Interviewer: The target is a DUF3456 domain-containing protein from Lymnaeoidea: MNCKVVIILFLVNFTVMHAQRKKDLNEEELAKLKEQTGIDPNEVSDDAIILSPPKLTEEDEGSKFMPEAYRCDACRSMSYLFVQKFTKAEVKKKGAKLSYVEILETVEELCHDEFKEIGVKNVLGHNRFSGPGLNTAQMSGMVDAGGVWKNRMQKLCEELVGEFEEDGIYAMWDDPEMSFEADLCSSYCRNQRRANTEL

The starting binder is a nanobody: QVQLVETGGGSVQAGDSLTLSCAASERLSNIDILGWYRQVPGKEREPVAALYVATGATNYADSVEGRFTISRDNAKNTMYLRMSSLKPEDTAVYYCAALVEVAPNIAILYWGQGTQVTVSS

This is the structural model for those sequences.
Amino acid sequence: MNCKVVIILFLVNFTVMHAQRKKDLNEEELAKLKEQTGIDPNEVSDDAIILSPPKLTEEDEGSKFMPEAYRCDACRSMSYLFVQKFTKAEVKKKGAKLSYVEILETVEELCHDEFKEIGVKNVLGHNRFSGPGLNTAQMSGMVDAGGVWKNRMQKLCEELVGEFEEDGIYAMWDDPEMSFEADLCSSYCRNQRRANTEL
Amino acid sequence: QVQLVETGGGSVQAGDSLTLSCAASERLSNIDILGWYRQVPGKEREPVAALYVATGATNYADSVEGRFTISRDNAKNTMYLRMSSLKPEDTAVYYCAALVEVAPNIAILYWGQGTQVTVSS
Repeated sequence: MNCKVVIILFLVNFTVMHAQRKKDLNEEELAKLKEQTGIDPNEVSDDAIILSPPKLTEEDEGSKFMPEAYRCDACRSMSYLFVQKFTKAEVKKKGAKLSYVEILETVEELCHDEFKEIGVKNVLGHNRFSGPGLNTAQMSGMVDAGGVWKNRMQKLCEELVGEFEEDGIYAMWDDPEMSFEADLCSSYCRNQRRANTEL
Repeated sequence: QVQLVETGGGSVQAGDSLTLSCAASERLSNIDILGWYRQVPGKEREPVAALYVATGATNYADSVEGRFTISRDNAKNTMYLRMSSLKPEDTAVYYCAALVEVAPNIAILYWGQGTQVTVSS
């Protein structure tokens, strides 16, 4: 049996924060937890973590485009996914380089991906982008991964293709003298590069 | 990944009933929490109803308690929101939601694209 964390999808007026622990709840809050979830608090560890959805801004919920705050991290996650797609494609060819048509197909496949598990997570009191290849993806929490994030990632992929072209992205990845993430995402991360290189 | 598609929205009169459906691309037994949210333009998306799959427990926003019922049909991979005694203030875009724990202490909340419900006085 897997040891599951107690996960709570709260109605608006419950004050429990994400990553709070059961031991931080008073009797009234524990009774409400039991009423809402059917989970007996006495059968749950005092150190059990309670997850809550992040609080999204109006821009986070409604914008058709990737919000400015997340563009750098979204591009970094996209670069990780390109690495995975190109690596897998070359492994299928026993290490041979992709033809131009294979490059187009690989990039098109990624730009139409579903981008599972991508969204926003609250990390240390701030909303952060969470996606494959990012440290935020490994942190405890609940990711709001609504359909808007998929569309925003697809548009970002198309933006990168429009700037560099499919074969340009492949050549960038294939060049051992380049830093693929940094070079692919330089315009998206220009003002954030300093923060990403510090602890 | 869980894909969710809402259907059943529409325009009705105050006092009418309406049932929304949400088809999931995953077996419902693989989902930890099923839910419904709604959003009025210019306001935050608010929770309406939730169903905890492991316990069968349900809960509702105060504004809909006694009028709305969340349910599911595991054979059809579909959840429902039965809405009765509808009021004009129930007018909103309704979203179904699914929560899946993907690793210890890490969960993903998936949304559908929404269906419009309009209640005329």

Where do they meet, numbering each chain sequentially rather than by an antibody scheme?

Designer: The binder's CDR3 loop pairs backbone to backbone with the target strand around Gly141 to Ala145. CDR2 meets target Gln36 and Thr37, and CDR1 touches target Ile8. Every structure, gain, loss and tie here is a computational estimate, not a measurement. Each mutant starts from the current lead, and its swaps stay only if it does better.

Interviewer: Binder Thr58, in CDR2, only grazes target Glu35 and Gln36. What's Thr58Arg likely to do to binding?

Designer: Likely diminish it greatly. The binder docks differently and the arginine finds no steady partner. Losing such faint contacts hardly explains the drop.

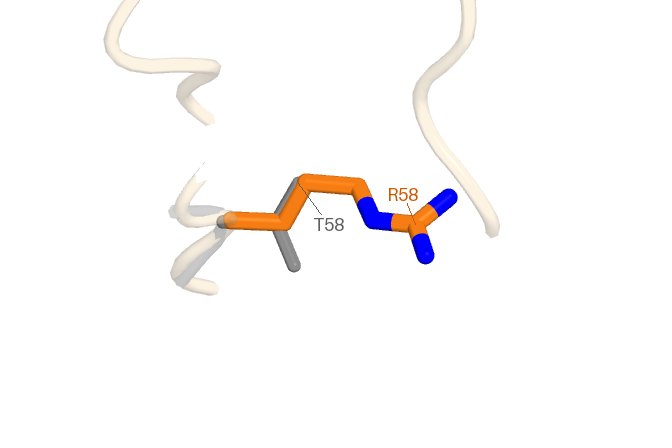
Thr58Arg, with the old binder overlaid on the new pose and no target residue close enough to draw; close-ups show old side chains in gray, new ones in orange and target residues in blue. Dashes in these pictures mark polar contacts in a single prediction; the text follows the consensus of the predictions, so the two can differ.

Interviewer: Glu101, in CDR3, has no steady target contact. True or false: Glu101Met would cost the binder some binding.

Designer: False; it gains predicted binding and becomes the current lead. Methionine reaches target Ile8, and its flexible, nonpolar chain probably suits that greasy segment better than a charge does.

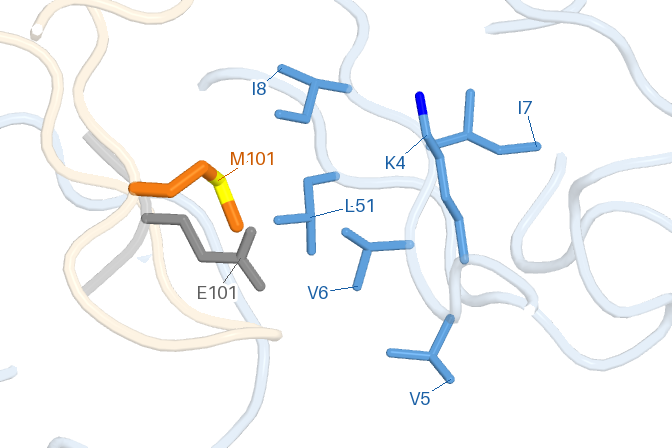
Glu101Met beside target Val6, Ile7 and Ile8.

Interviewer: Binder Ile33, in CDR1, touches target Ile8 and Phe10. In CDR3, Ile106 touches target Gln138, while Ala107 pairs with the strand and rests against Met142. Could Ile33Val/Ile106Val/Ala107His weaken the interaction?

Designer: Yes, it likely weakens it severely. In a different pose, Val33 meets target Leu9, Val106 meets Thr37, and His107 pairs with Leu51. Histidine may be too bulky for the original pairing, but no swap is tested alone.

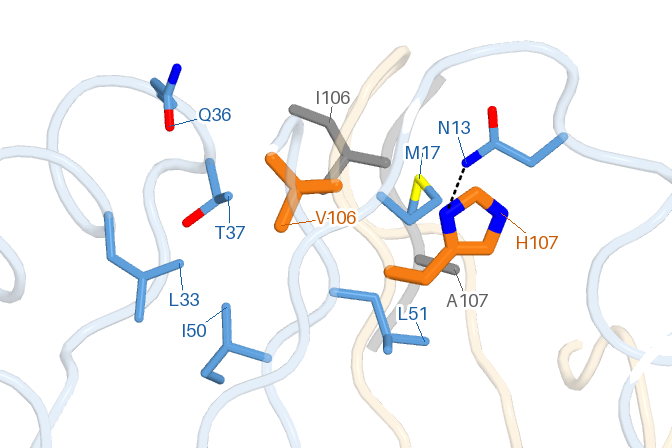
Ala107His and Ile106Val near target Thr37 and Leu51, with the old binder overlaid on the new pose.

Interviewer: Binder Asp32, in CDR1, has no steady contact. In CDR3, Asn105 hydrogen-bonds to target Ser140 and Gly141, and Ile108 touches Glu117 and Val143. Assess whether Asp32Asn/Asn105Asp/Ile108Leu damages binding.

Designer: It doesn't; predicted binding improves, making this the current lead. Asp105 keeps those bonds and adds target Val5, Leu108 keeps the same partners, and Asn32 remains free. The pose shifts, bringing binder Tyr110 against target Ala145 and Gly146. The fit may be better, but the credit belongs to the set.

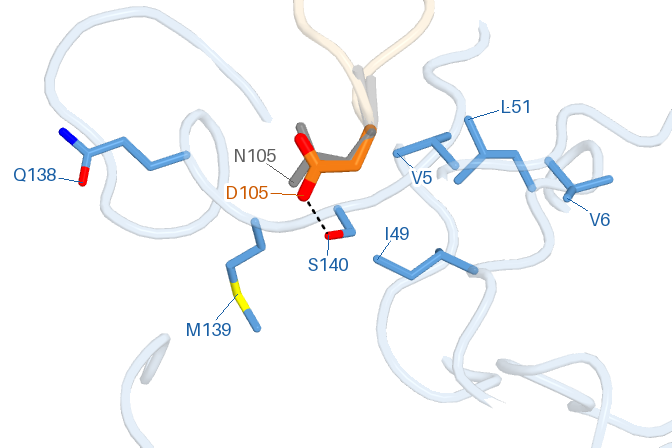
Asn105Asp near target Val5 and Ser140.

Interviewer: Binder Asn59, in CDR2, bonds to target Gln36's backbone. Ile106 touches target Gln138 and Met139, and Ala107 pairs with the strand. What's Asn59Gln/Ile106Leu/Ala107Ile likely to do?

Designer: Likely cut binding sharply. Ile107 preserves the pairing, but Gln59 trades its bond for contact with target Ile39, and Leu106 only brushes its neighbors. Those looser flanking contacts may be responsible.

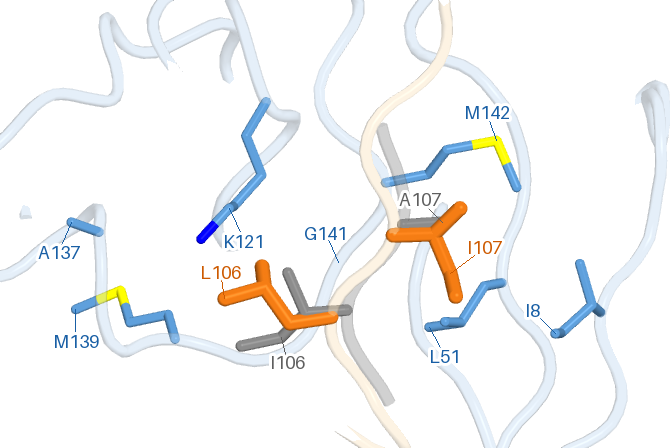
Ala107Ile and Ile106Leu near target Met139, Gly141 and Met142.

Interviewer: In CDR3, Leu99 touches target Met142, and Leu108 touches Glu117 and Val143. Leu109 pairs with the strand and meets Pro53 and Met142. True or false: Leu99Tyr/Leu108Asp/Leu109Phe would cost binding.

Designer: True, much of the predicted binding is lost, and no reliable complex emerges. Aspartate might repel target Glu117, or the rings might crowd Met142.

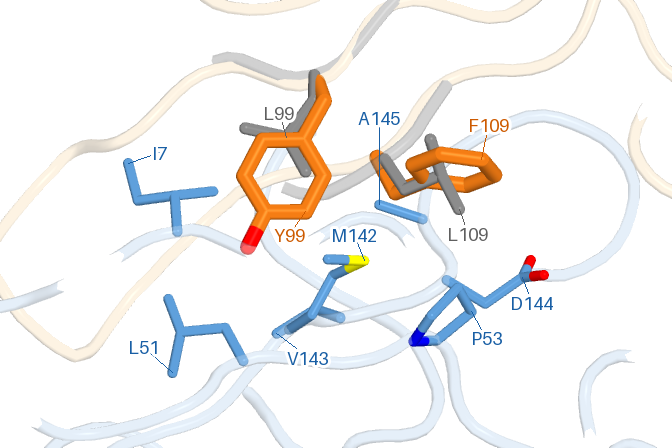
Leu109Phe and Leu99Tyr near target Pro53 and Met142, overlaid on the earlier pose.

Interviewer: Binder Tyr110, in CDR3, bonds to target Lys116's backbone and lies against Ala145 and Gly146. Could Tyr110Leu weaken the interaction?

Designer: Yes, it likely weakens it greatly, leaving the pose uncertain. Leucine lacks both the hydroxyl and the flat ring, and either could matter.

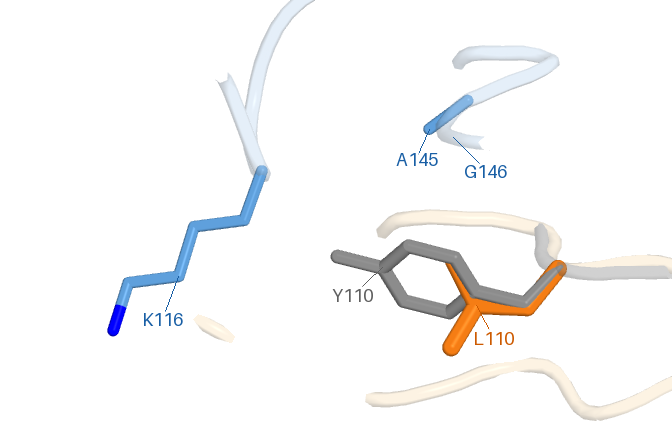
Tyr110Leu near target Lys116, Ala145 and Gly146, overlaid on the earlier pose.

Interviewer: Binder Asn59 bonds to target Gln36, Asp105 bonds to Ser140 and Gly141, and Ile106 touches Gln138 and Met139. Assess whether Asn59Gln/Asp105Ser/Ile106Met damages binding.

Designer: It does; predicted binding suffers badly. With no trustworthy pose, the cause is unclear, though changing both polar side chains' reach might disrupt their bonds.

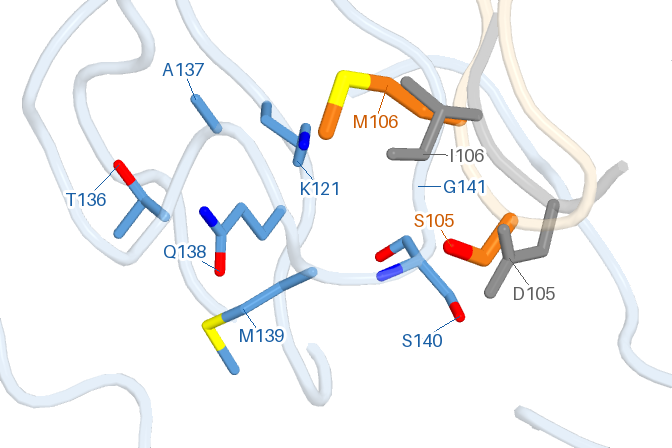
Asp105Ser and Ile106Met near target Gln138, Met139 and Ser140, overlaid on the earlier pose.

Interviewer: Binder Asp105 and Ile106 sit along target Gln138 to Gly141. What's Asp105His/Ile106Phe likely to do?

Designer: Likely diminish binding greatly. The placement becomes unreliable, perhaps because adjacent rings are too bulky for this end of the strand.

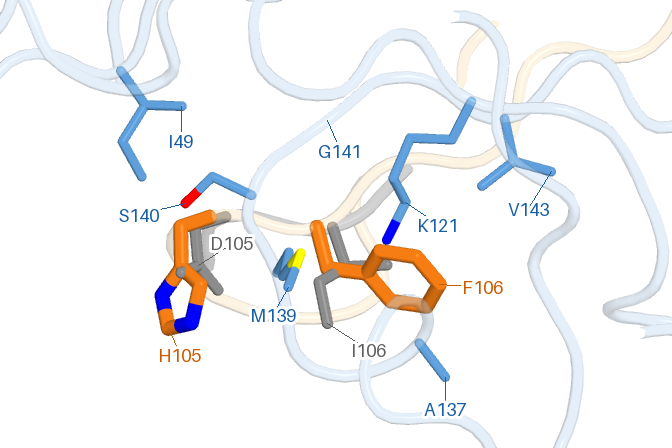
Asp105His and Ile106Phe near target Met139, Ser140 and Gly141.

Interviewer: Binder Leu109 touches target Pro53 and Met142, with backbone bonds to Val143 and Ala145. True or false: Leu109Trp would cost binding.

Designer: True, and the predicted loss is large. Tryptophan keeps the bonds and Met142 but exchanges Pro53 for target Phe10. Nearby contacts rearrange, suggesting the ring is too big to fit neatly.

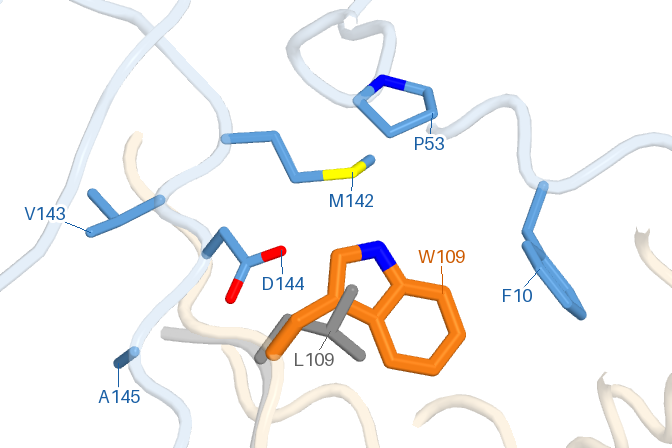
Leu109Trp among target Phe10, Pro53 and Met142.

Interviewer: In CDR2, Ala50 touches target Leu11, while Tyr52 bonds to Leu9's backbone and touches Thr37. Binder Leu109 meets target Pro53 and Met142. Could Ala50Val/Tyr52Asp/Leu109Phe weaken the interaction?

Designer: Yes, it likely weakens it severely. The pose shifts, Val50 meets target Leu9 and Phe10, and Phe109 exchanges Pro53 for Leu9. Asp52 holds nothing steadily, so losing tyrosine's contacts may contribute.

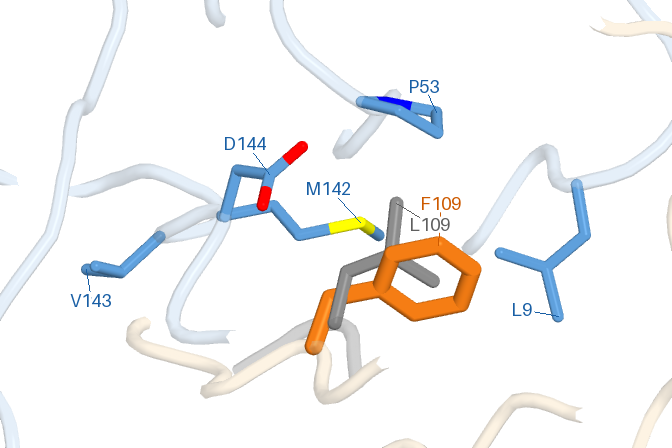
Leu109Phe near target Leu9, Pro53 and Met142.

Interviewer: Binder Ala107 rests against target Met142, its backbone bonded to Gly141 and Val143. Assess whether Ala107Glu damages binding.

Designer: It does; predicted binding drops steeply, without a dependable pose. A charge is probably costly to bury in these nonpolar surroundings.

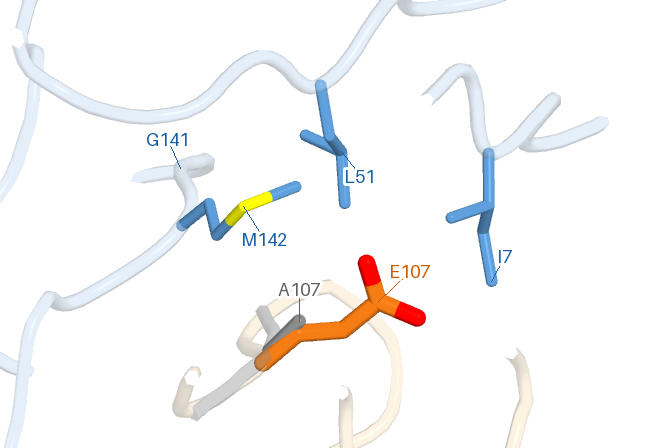
Ala107Glu near target Ile7, Leu51 and Met142, overlaid on the earlier pose.

Interviewer: Binder Asp105 touches target Val5 and bonds to Ser140 and Gly141. What's reverting it with Asp105Asn likely to do?

Designer: Likely little, so the current lead keeps aspartate. Asparagine loses Val5 but retains the bonds, suggesting that shape and hydrogen bonding matter more here than charge.

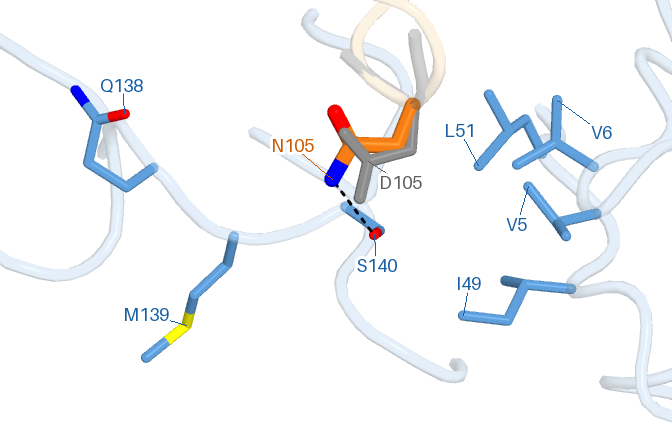
Asp105Asn near target Val5 and Ser140.

Interviewer: Binder Met101 now touches target Ile7, and Leu108 touches Glu117 and Val143. True or false: the reversions Met101Glu/Leu108Ile would cost binding.

Designer: True, predicted binding falls heavily. The binder docks differently, with Glu101 unengaged and Ile108 against target Ile50. That fits methionine's earlier benefit, though Leu108's share remains unknown.

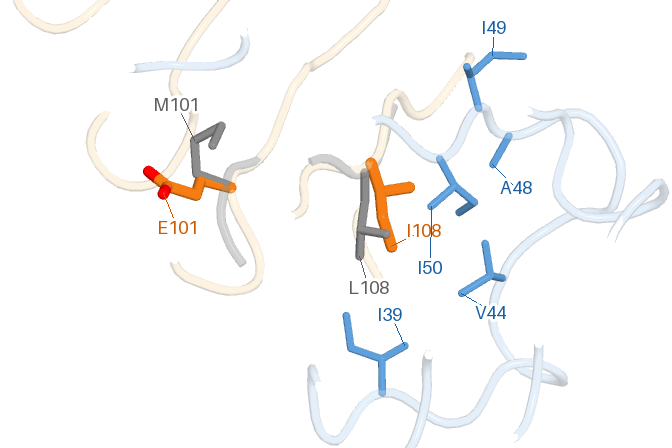
Leu108Ile and Met101Glu near target Ile49 and Ile50, with the old binder overlaid on the new pose.

Interviewer: Binder Ile33 touches target Leu9, and Asp105 bonds to Ser140 and Gly141. Could Ile33Lys/Asp105His weaken the interaction?

Designer: Yes, it likely weakens it greatly. Lys33 meets target Phe10, putting a charge near greasy residues. His105 keeps the Gly141 backbone bond but loses the bond to Ser140. Either change could hurt.

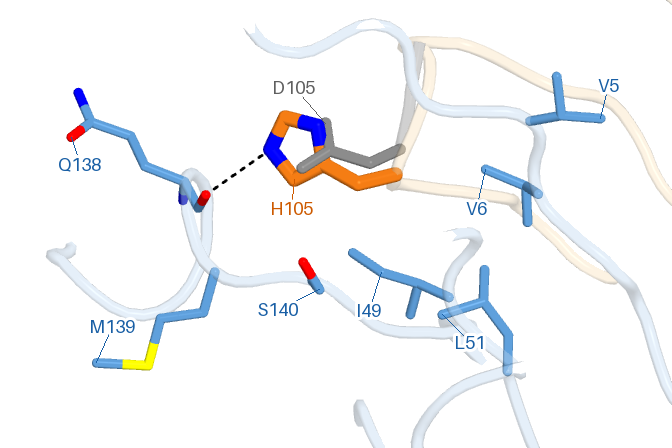
Asp105His near target Ile49 and Ser140.

Interviewer: Binder Tyr52 bonds to target Leu9 and touches Thr37, while Leu109 meets Pro53 and Met142. Assess whether Tyr52Phe/Leu109Phe damages binding.

Designer: It does; predicted binding suffers, though less drastically. The pose shifts, Phe52 has no steady contact, and Phe109 exchanges target Pro53 for Phe10. The missing hydroxyl and the added bulk are both plausible causes.

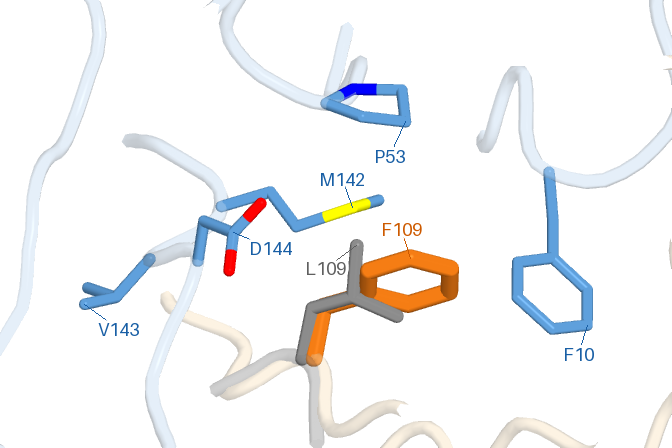
Leu109Phe among target Phe10, Pro53 and Met142.

Interviewer: Pro104, in CDR3, only skims target Val5. What's Pro104Leu likely to do?

Designer: Likely nothing much, so proline stays. Leucine merely brushes target Val6, and this position seems too peripheral to gain from it.

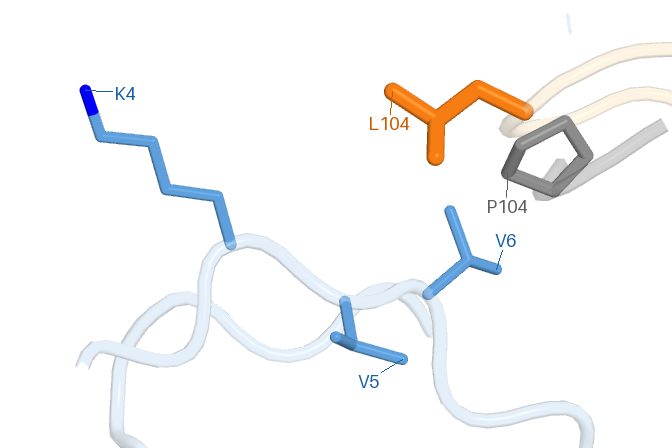
Pro104Leu near target Lys4, Val5 and Val6.

Interviewer: Binder Leu99 touches target Met142, and Leu109 touches Pro53 and Met142 while pairing with the strand. True or false: Leu99Ile/Leu109Ile would cost binding.

Designer: False; it gains predicted binding and becomes the current lead. The old contacts persist, while Ile99 adds target Leu9 and Ile109 adds Asp144. Isoleucine favors strands and reshapes the packing without extra bulk, which may explain the pair's benefit.

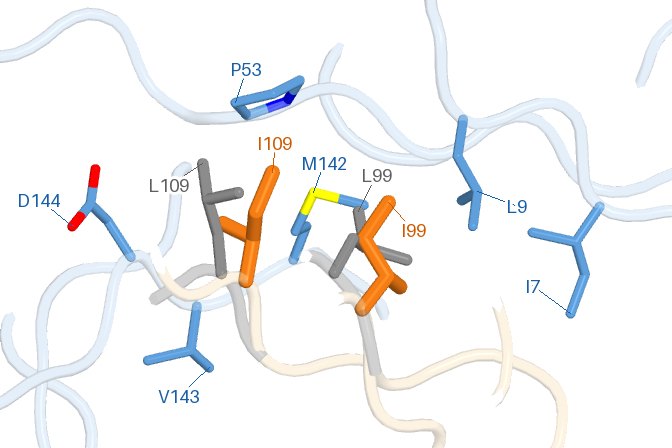
Leu109Ile and Leu99Ile among target Leu9, Pro53, Met142 and Asp144.

Interviewer: Which design is best overall?

Designer: That one, Asp32Asn/Leu99Ile/Glu101Met/Asn105Asp/Ile108Leu/Leu109Ile. It is predicted to bind far better than the start, with a confidently modelled interface.

Its sequence is: QVQLVETGGGSVQAGDSLTLSCAASERLSNINILGWYRQVPGKEREPVAALYVATGATNYADSVEGRFTISRDNAKNTMYLRMSSLKPEDTAVYYCAAIVMVAPDIALIYWGQGTQVTVSS

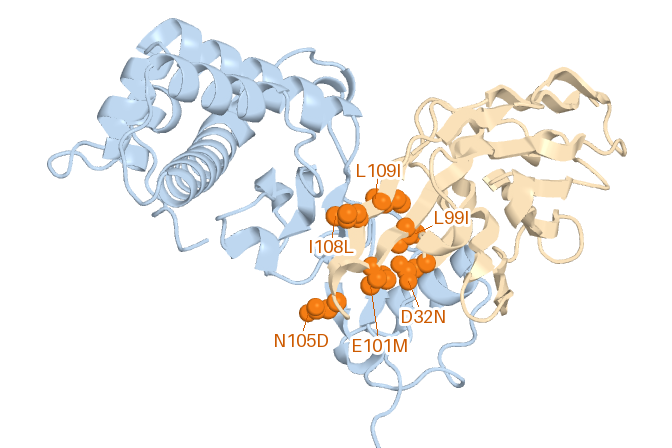
The final complex, with the target pale blue, the binder pale orange and side chains that differ from the start as orange spheres.

Interviewer: What does this target want from a binder?

Designer: The predictions favor a CDR3 whose backbone, at binder positions 105, 107 and 109, pairs with target Gly141, Val143 and Ala145. Around it they favor nonpolar side chains without rings: Ile99, Ala107 and Ile109 against target Met142, Met101 against Ile7, Ile106 against Met139 and Leu108 against Val143.

Binder position 105 suits aspartate or asparagine for bonding to target Ser140, and 110 prefers tyrosine to leucine. Binder Ile33, Tyr52 and Asn59 are worth keeping, though they were changed only alongside other swaps.

The clearest things to avoid are glutamate at binder position 101 or 107, tryptophan at 109 and arginine at 58. Every mutant with a ring at 105 or 109 is also predicted to bind worse, even where the backbone pairing survives.